Substitutions in a minibinder against a bacterial lipoprotein

The target is a lipoprotein from Gammaproteobacteria.

Target sequence: MRPLTRLVPLALLLLAGCAGPLPQPDPQMAWVELRSAPANTLLAERLDGERLSDGRYFQVTPGRHVLEVRFQYELYGGSGGGGGGFGEPVQINCYQQVVYDGFEAGRRYRLEVRPQLRRALALLSDERGEVVARSNFQTSRCPPY

Starting binder sequence: GPPPLSPAEKQAREDELLLESFAAYRELDALRAAGVPESSAPSRYYTSQLERIDRELEALDAQ

The predicted pose of the binder on its target:
């Protein structure tokens, strides 16, 4: 006789998924949504030098903050060099900062990041679509590949 | 030839190029959403603008 030992608590494994809903915005804070092209990876990496555990957004107190993102995209062998020559893409991983001193409670902002040459350019806009901050091109750090 | 840009002028030019890059990307996104092929004349125009911006940023970096 064989004991029935195939009962696996499958429900716990489903809760490990990272595809859950975003938290509710705190009305005492500013919310910063992240935007990039679908083929790219864009993550909130650090806020004021402190590593974040949820890379899907920034949520910040009013005032001045330094937002650091990690941005990953692929180069194919024709766009400024450094690509894989046989159709193999090269992964470019960049860290980029945007500094803004005017975050307001209860407001939403959008941080859009796009590749340019082997760098990452970032643009921060408010709810009206007005640009309120941008990255410094010289501070983009994209370790070699 | 002309003198190199000052640090402030270089930063101002980099800021202009950043905004141009985002504008070109937005135009390409709109063309793609409208089903316009990437080989079309409008798409090639904005792609060539991104390539120009790359070269200008590279030249500023070498200065």

All structures and binding effects here come from model predictions, so experiments might show something different.

1. The first design made the substitution D54S in the binder's second helix, where the aspartate had hydrogen bonded to target Q116 and the backbone of target L117. Predicted affinity was higher, and this became the baseline. The serine gave up both bonds and simply rested against L117. Removing a charge that was costly to shield from water may have outweighed their loss.

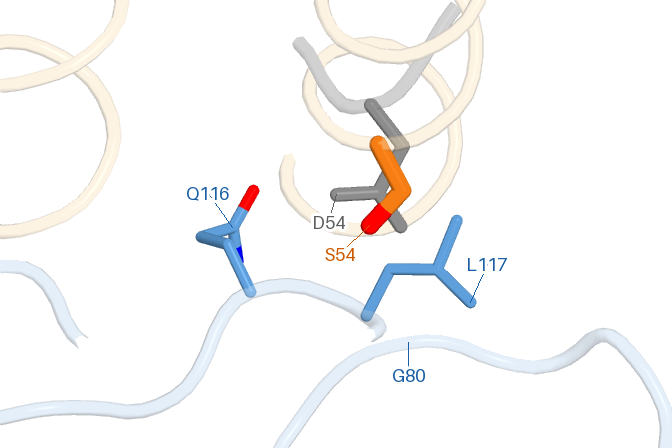
D54S near target Q116 and L117, with the old side chain in gray, the new one in orange and target residues in blue. Only one of the repeated predictions is pictured each time, with dashes for its possible hydrogen bonds; the text counts only contacts that most of the models share.

2. S21Y and F22H changed neighbors in the first helix. S21 had hydrogen bonded to target Q116, while F22 had nestled among target E112, R114, L121, A122 and L123. Predicted binding was much weaker, and no reliable bound arrangement emerged. A smaller, more polar ring at 22 may have suited that partly greasy strand surface poorly, although the bulky tyrosine could also have been responsible.

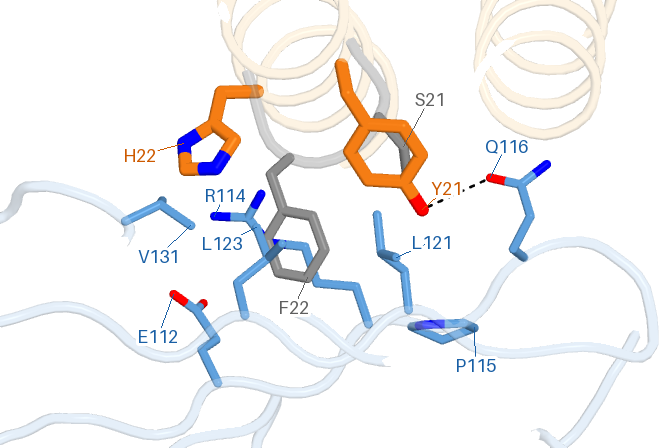
S21Y and F22H, with target E112, R114, Q116, L121 and L123.

3. F22M and Y25K replaced two aromatic residues. F22 had covered the patch around target L121, and Y25 had lain against target R114 and P115, hydrogen bonding to the proline's backbone. The design was a far poorer predicted binder and could not be placed on the target with confidence. Flexible chains probably substituted badly for flat rings, and lysine may have brought a positive charge near R114.

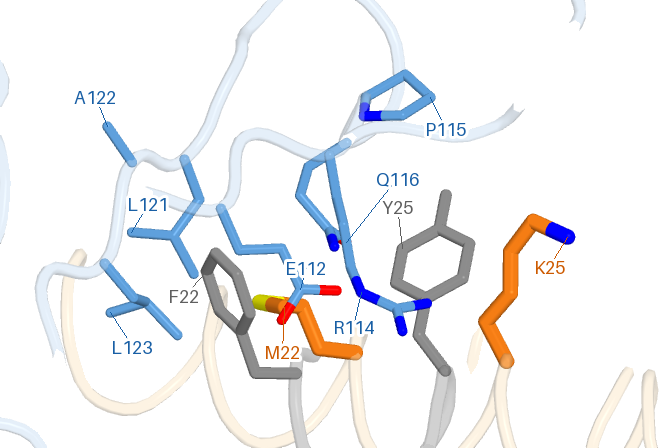
F22M and Y25K, with target E112, R114, P115, L121 and L123.

4. R26A trimmed a first-helix arginine that had formed a salt bridge with target E112. Predicted affinity was essentially unchanged, so the baseline kept R26. The alanine made no lasting contact with the target. The salt bridge was apparently worth little, as is common when water competes for both charges.

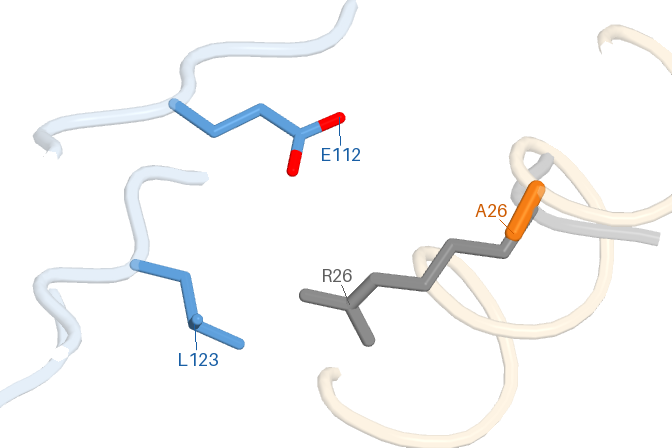
R26A, with target E112 and L123.

5. K10L altered a residue early in the first helix that had only grazed target Q138. The design was predicted to bind about as well as the baseline and was not kept. The leucine found no stable partner, binder E14 lost its hydrogen bond to Q138, and binder L57 gained contact with target R119. Position 10 seemed too peripheral to matter much.

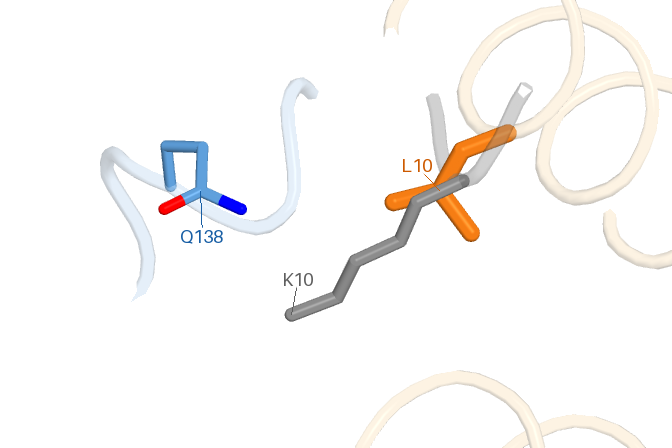
K10L, with target Q138.

6. S21L and S54N changed one serine in each helix. S21 had hydrogen bonded to target Q116, and S54 had touched target L117. Predicted binding was much stronger, and both substitutions entered the baseline. L21 lay against target Q116 and L121, while N54 stayed beside L117 and added a hydrogen bond to Q116. Binder E14 lost its bond to target Q138, and binder D15 no longer nestled against target R134. Leucine plausibly extended the nonpolar contact beside F22 while asparagine satisfied Q116 without a charge, but their separate shares were unknown.

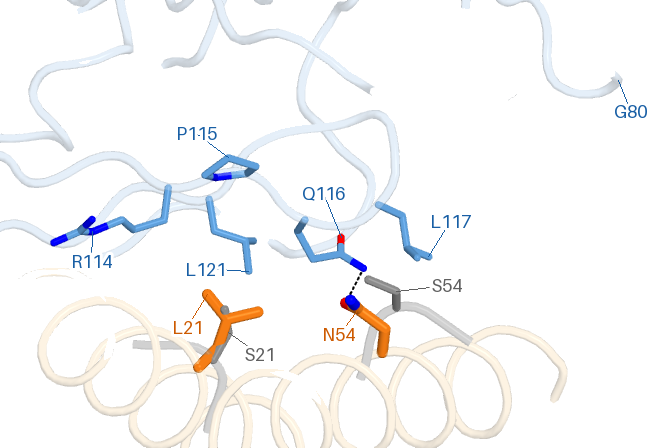
S21L and S54N, with target Q116, L117 and L121.

7. E14Q and L21F came next, both in the first helix. E14 had leaned on target F137, and L21 on target Q116 and L121. The pair was predicted to impair binding severely. Q14 hardly reached F137, whereas F21 kept the leucine's partners and added target P115, and binder D15 settled against target R134. The ring may have been too bulky, or the looser contact at 14 costly; the contacts alone did not explain so large a drop.

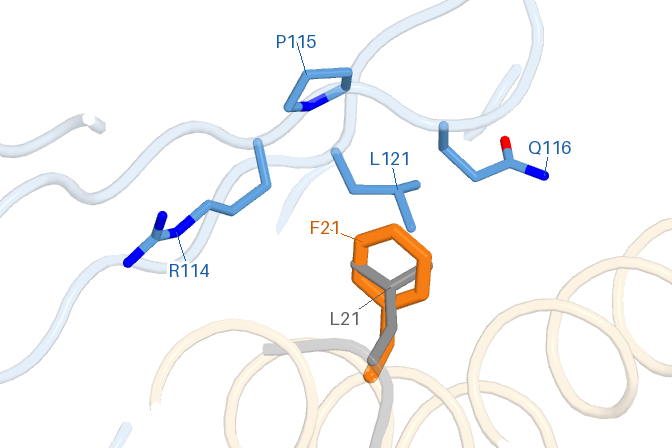
L21F, with target P115, Q116 and L121.

8. L57N put a polar side chain in the second helix, where leucine had touched target Q116 and F137. Predicted binding stayed about level, and L57 was retained. The asparagine lost F137 but remained against Q116 and hydrogen bonded to it, suggesting a roughly even trade of nonpolar contact for a polar one.

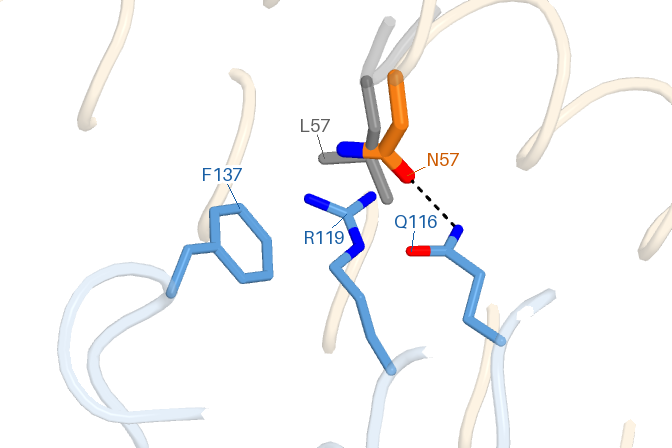
L57N, with target Q116, R119 and F137.

9. F22Y added a single hydroxyl to the ring that sat among target E112, R114, L121, A122 and L123. Predicted affinity was far lower, with no trustworthy model of the complex. Because this substitution came alone, it showed that an aromatic ring was not enough. The site probably had no room for the hydroxyl, or no partner to compensate for burying it.

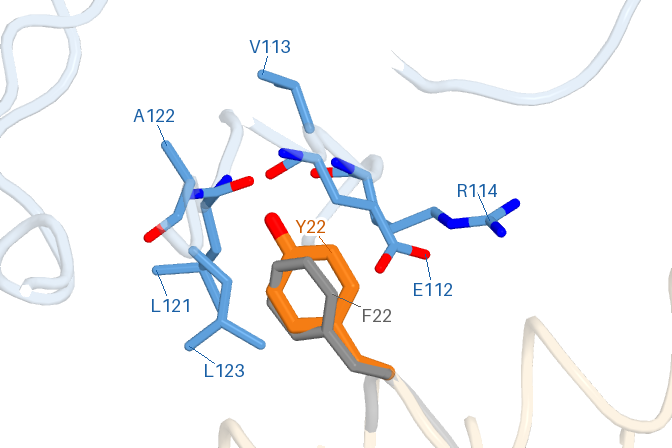
F22Y laid onto the earlier design's pose, with target E112, R114, L121, A122 and L123.

10. E14R reversed the charge of a residue touching target F137, and F22M replaced the ring beside target L121 and L123. The design was predicted to bind much worse, and its position on the target was uncertain. Methionine may have lacked the shape to fill the phenylalanine's site, consistent with design 3, but it had a companion substitution both times and could not be blamed alone.

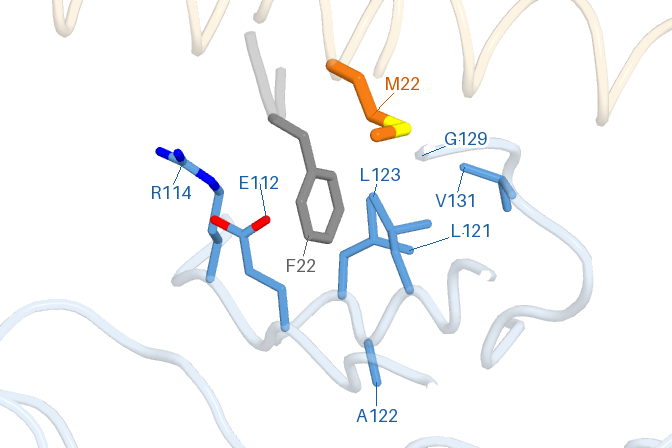
F22M, with target E112, R114, L121, A122 and L123.

11. F22D placed a short acidic residue where the ring had spanned target E112, R114 and L121 through L123. This was a much poorer predicted binder. D22 made no persistent contact, and the binder shifted. Its L21 reached target L123, and its Y25 and N54 made new contacts with target Q116, but its D15 and L18 lost hold of target R134, and L18 also left L123. The phenylalanine appeared to anchor the helix in a way that a charged side chain could not.

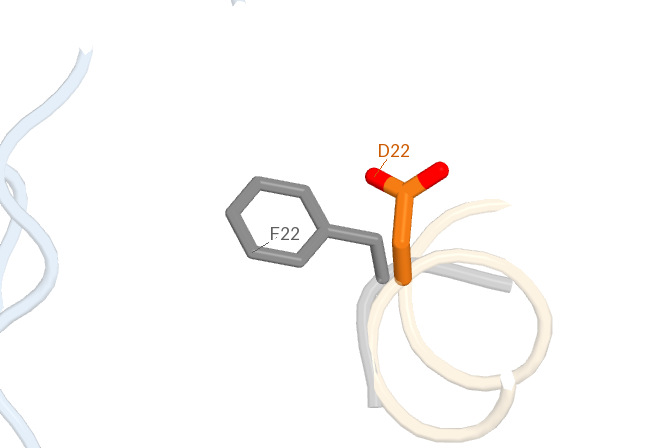
F22D, with the earlier binder laid onto the variant's pose and no target residue close enough to draw.

12. Y25Q and N54L changed both helices. Y25 had rested on target R114 and P115 and bonded to the P115 backbone; N54 had bonded to target Q116 and touched target L117. Predicted binding was far weaker. The binder moved, leaving Q25 only brushing P115 and Q116, while L54 met target Q116, L117, R119 and F137. Some contacts formed elsewhere, but binder F22 lost target E112, and the salt bridge from binder D15 to target R134 broke. The original ring and hydrogen bonds had probably helped hold the helices in place.

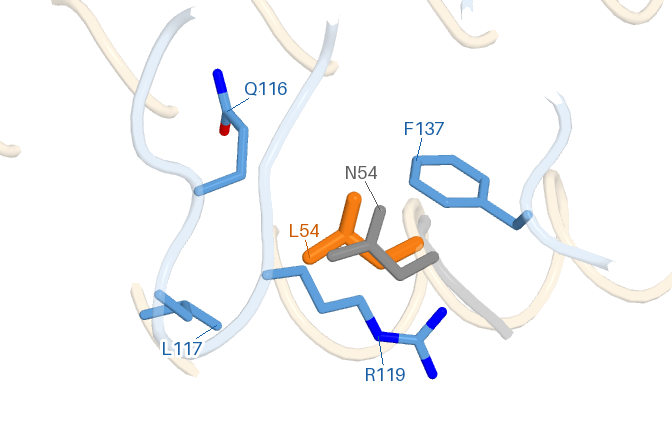
N54L, with the earlier binder laid onto the variant's pose and target Q116, L117, R119 and F137.

13. L18K and N54T replaced a first-helix leucine touching target L123, R134 and F137, and the asparagine beside target Q116 and L117. Predicted affinity was much lower. In a shifted pose, K18 contacted only target L121, T54 scarcely reached its neighbors, and binder L57 lost F137. Lysine's charge may have been unwelcome near R134, and threonine may have been too short to bond with Q116.

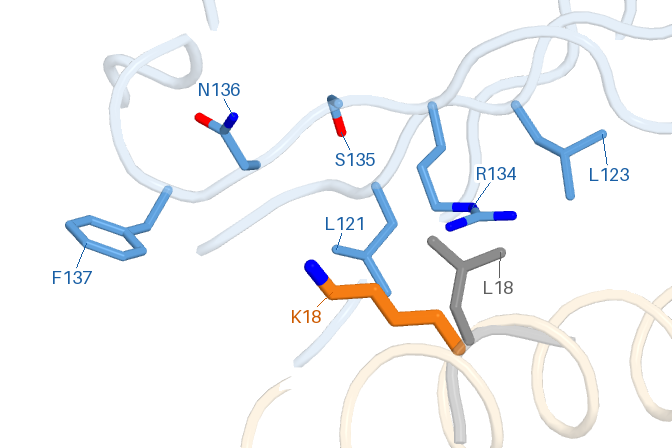
L18K, with target L121, L123, R134 and F137.

14. D15N and L19M were made together in the first helix. D15 had formed a salt bridge with target R134, and L19 had just skimmed target V131. The design was predicted to bind worse. N15 still touched R134 and hydrogen bonded to it, while M19 lay against target L123 and V131. The extra nonpolar contact may not have made up for the lost charge pairing, though neither substitution was tested separately.

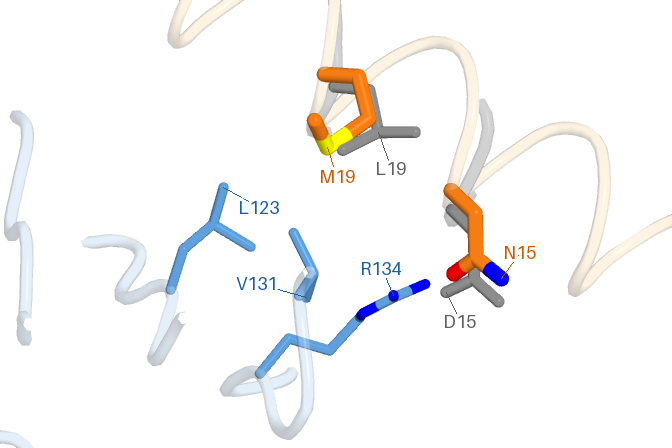
D15N and L19M, with target L123, V131 and R134.

15. N54L was tried alone, removing the amide that had bonded to target Q116 and sat beside target L117. It was predicted to impair binding greatly. The leucine touched only Q116 and could not hydrogen bond to it, so this substitution might have accounted for much of the loss in design 12. Since serine had done well without that bond, leucine's greasy bulk probably mattered too.

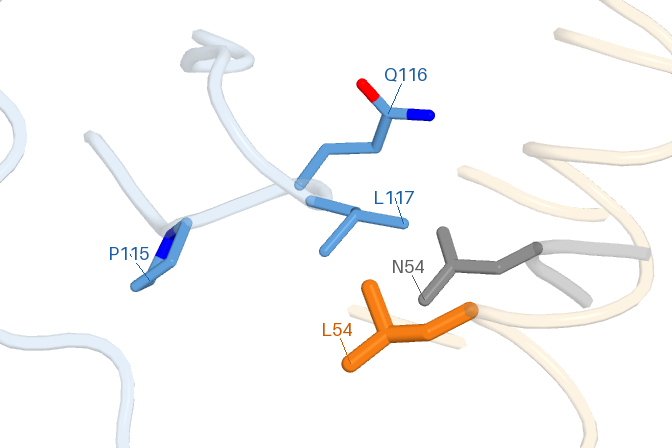
N54L, with target P115, Q116 and L117.

16. L18T and R26W both fell in the first helix. L18 had contacted target L123, R134 and F137, while R26 had lain against target E112 in a salt bridge. Predicted affinity was higher, and the pair became part of the baseline. T18 touched only target L121. W26 kept contact with E112, hydrogen bonded to it and also covered L123. Binder E14 gained contact with target N136 and a bond to the F137 backbone, and binder D15 nestled against R134. Tryptophan may have supplied useful surface while the smaller threonine let the helix settle, but neither effect was isolated.

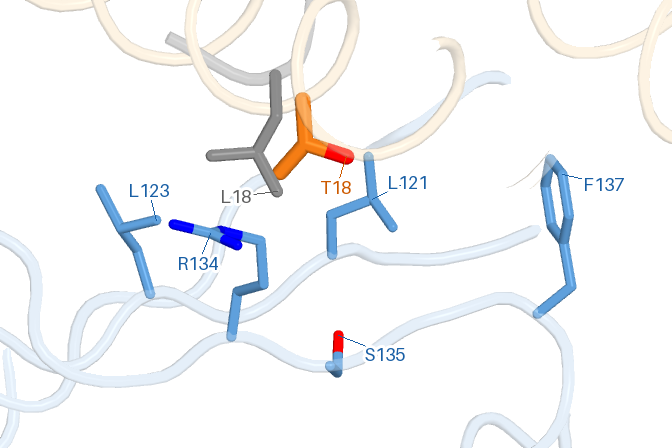
L18T, with target L121, L123, R134 and F137.

17. E14F and E58D changed a glutamate in each helix. E14 had touched target N136 and F137 and bonded to the F137 backbone. E58 had bonded to target Q116, touched L117 and formed a salt bridge with R119. Predicted binding was weaker. F14 spread across target R119, L121, S135, N136 and F137, but the shorter D58 barely reached Q116 and L117. Binder K10 gained contact with F137, while binder L57 lost it and binder L19 lost target V131. The ring's broader footprint apparently did not repay the lost polar interactions.

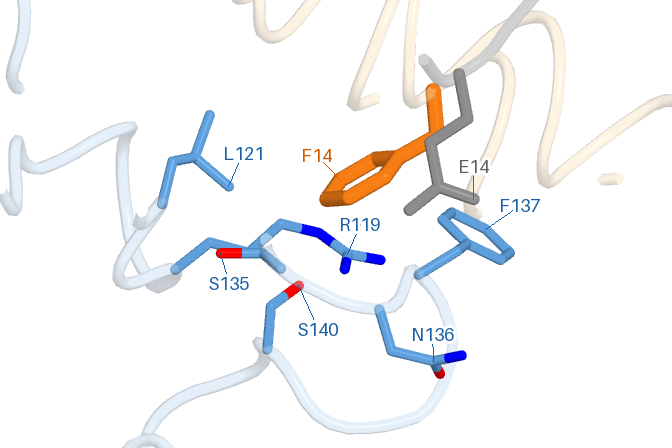
E14F, with target R119, L121, S135, N136 and F137.

Design 16 was the best overall, carrying L18T, S21L, R26W and D54N relative to the start. It was a far better predicted binder than the starting design, and its interface was modelled with confidence.

Final binder sequence: GPPPLSPAEKQAREDELTLELFAAYWELDALRAAGVPESSAPSRYYTSQLERINRELEALDAQ

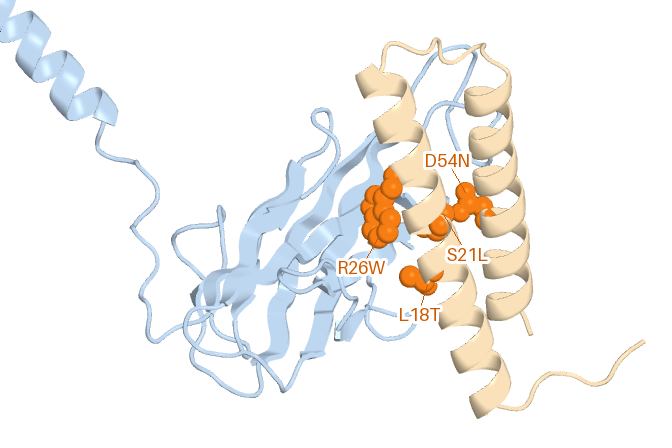
The final complex, with the target in pale blue, the binder in pale orange and side chains that differ from the start as orange spheres.

The predictions favored a binder anchored by phenylalanine at 22, set among target E112, R114 and L121 through L123. Every design that replaced it had far weaker predicted binding, even with tyrosine. Around it, the favored residues were leucine at 21 against target Q116 and L121, tyrosine at 25 against target R114 and P115, and tryptophan at 26 over target E112 and L123, paired with a small threonine at 18. Support for these came from combined substitutions, as did the warnings against rings at 21 and lysine at 18.

On the second helix, the predictions favored a compact, neutral, polar residue at 54 beside target Q116 and L117, with asparagine the best in its context and leucine one to avoid. Positions 10 and 57 each tolerated the substitution tried, and the original salt bridge at 26 was dispensable.

Finally, the favored design met the target's arginines with acidic residues: binder D15 with target R134, D29 with R114, and E58 and D61 with R119. D29 and D61 were never varied, and D29 also sat near the like charge of target E112. The predictions leaned toward keeping the charge at 15, the reach of glutamate at 58, and E14 with its bond to the target F137 backbone, since designs that traded these away bound worse in the models even when they added nonpolar contact.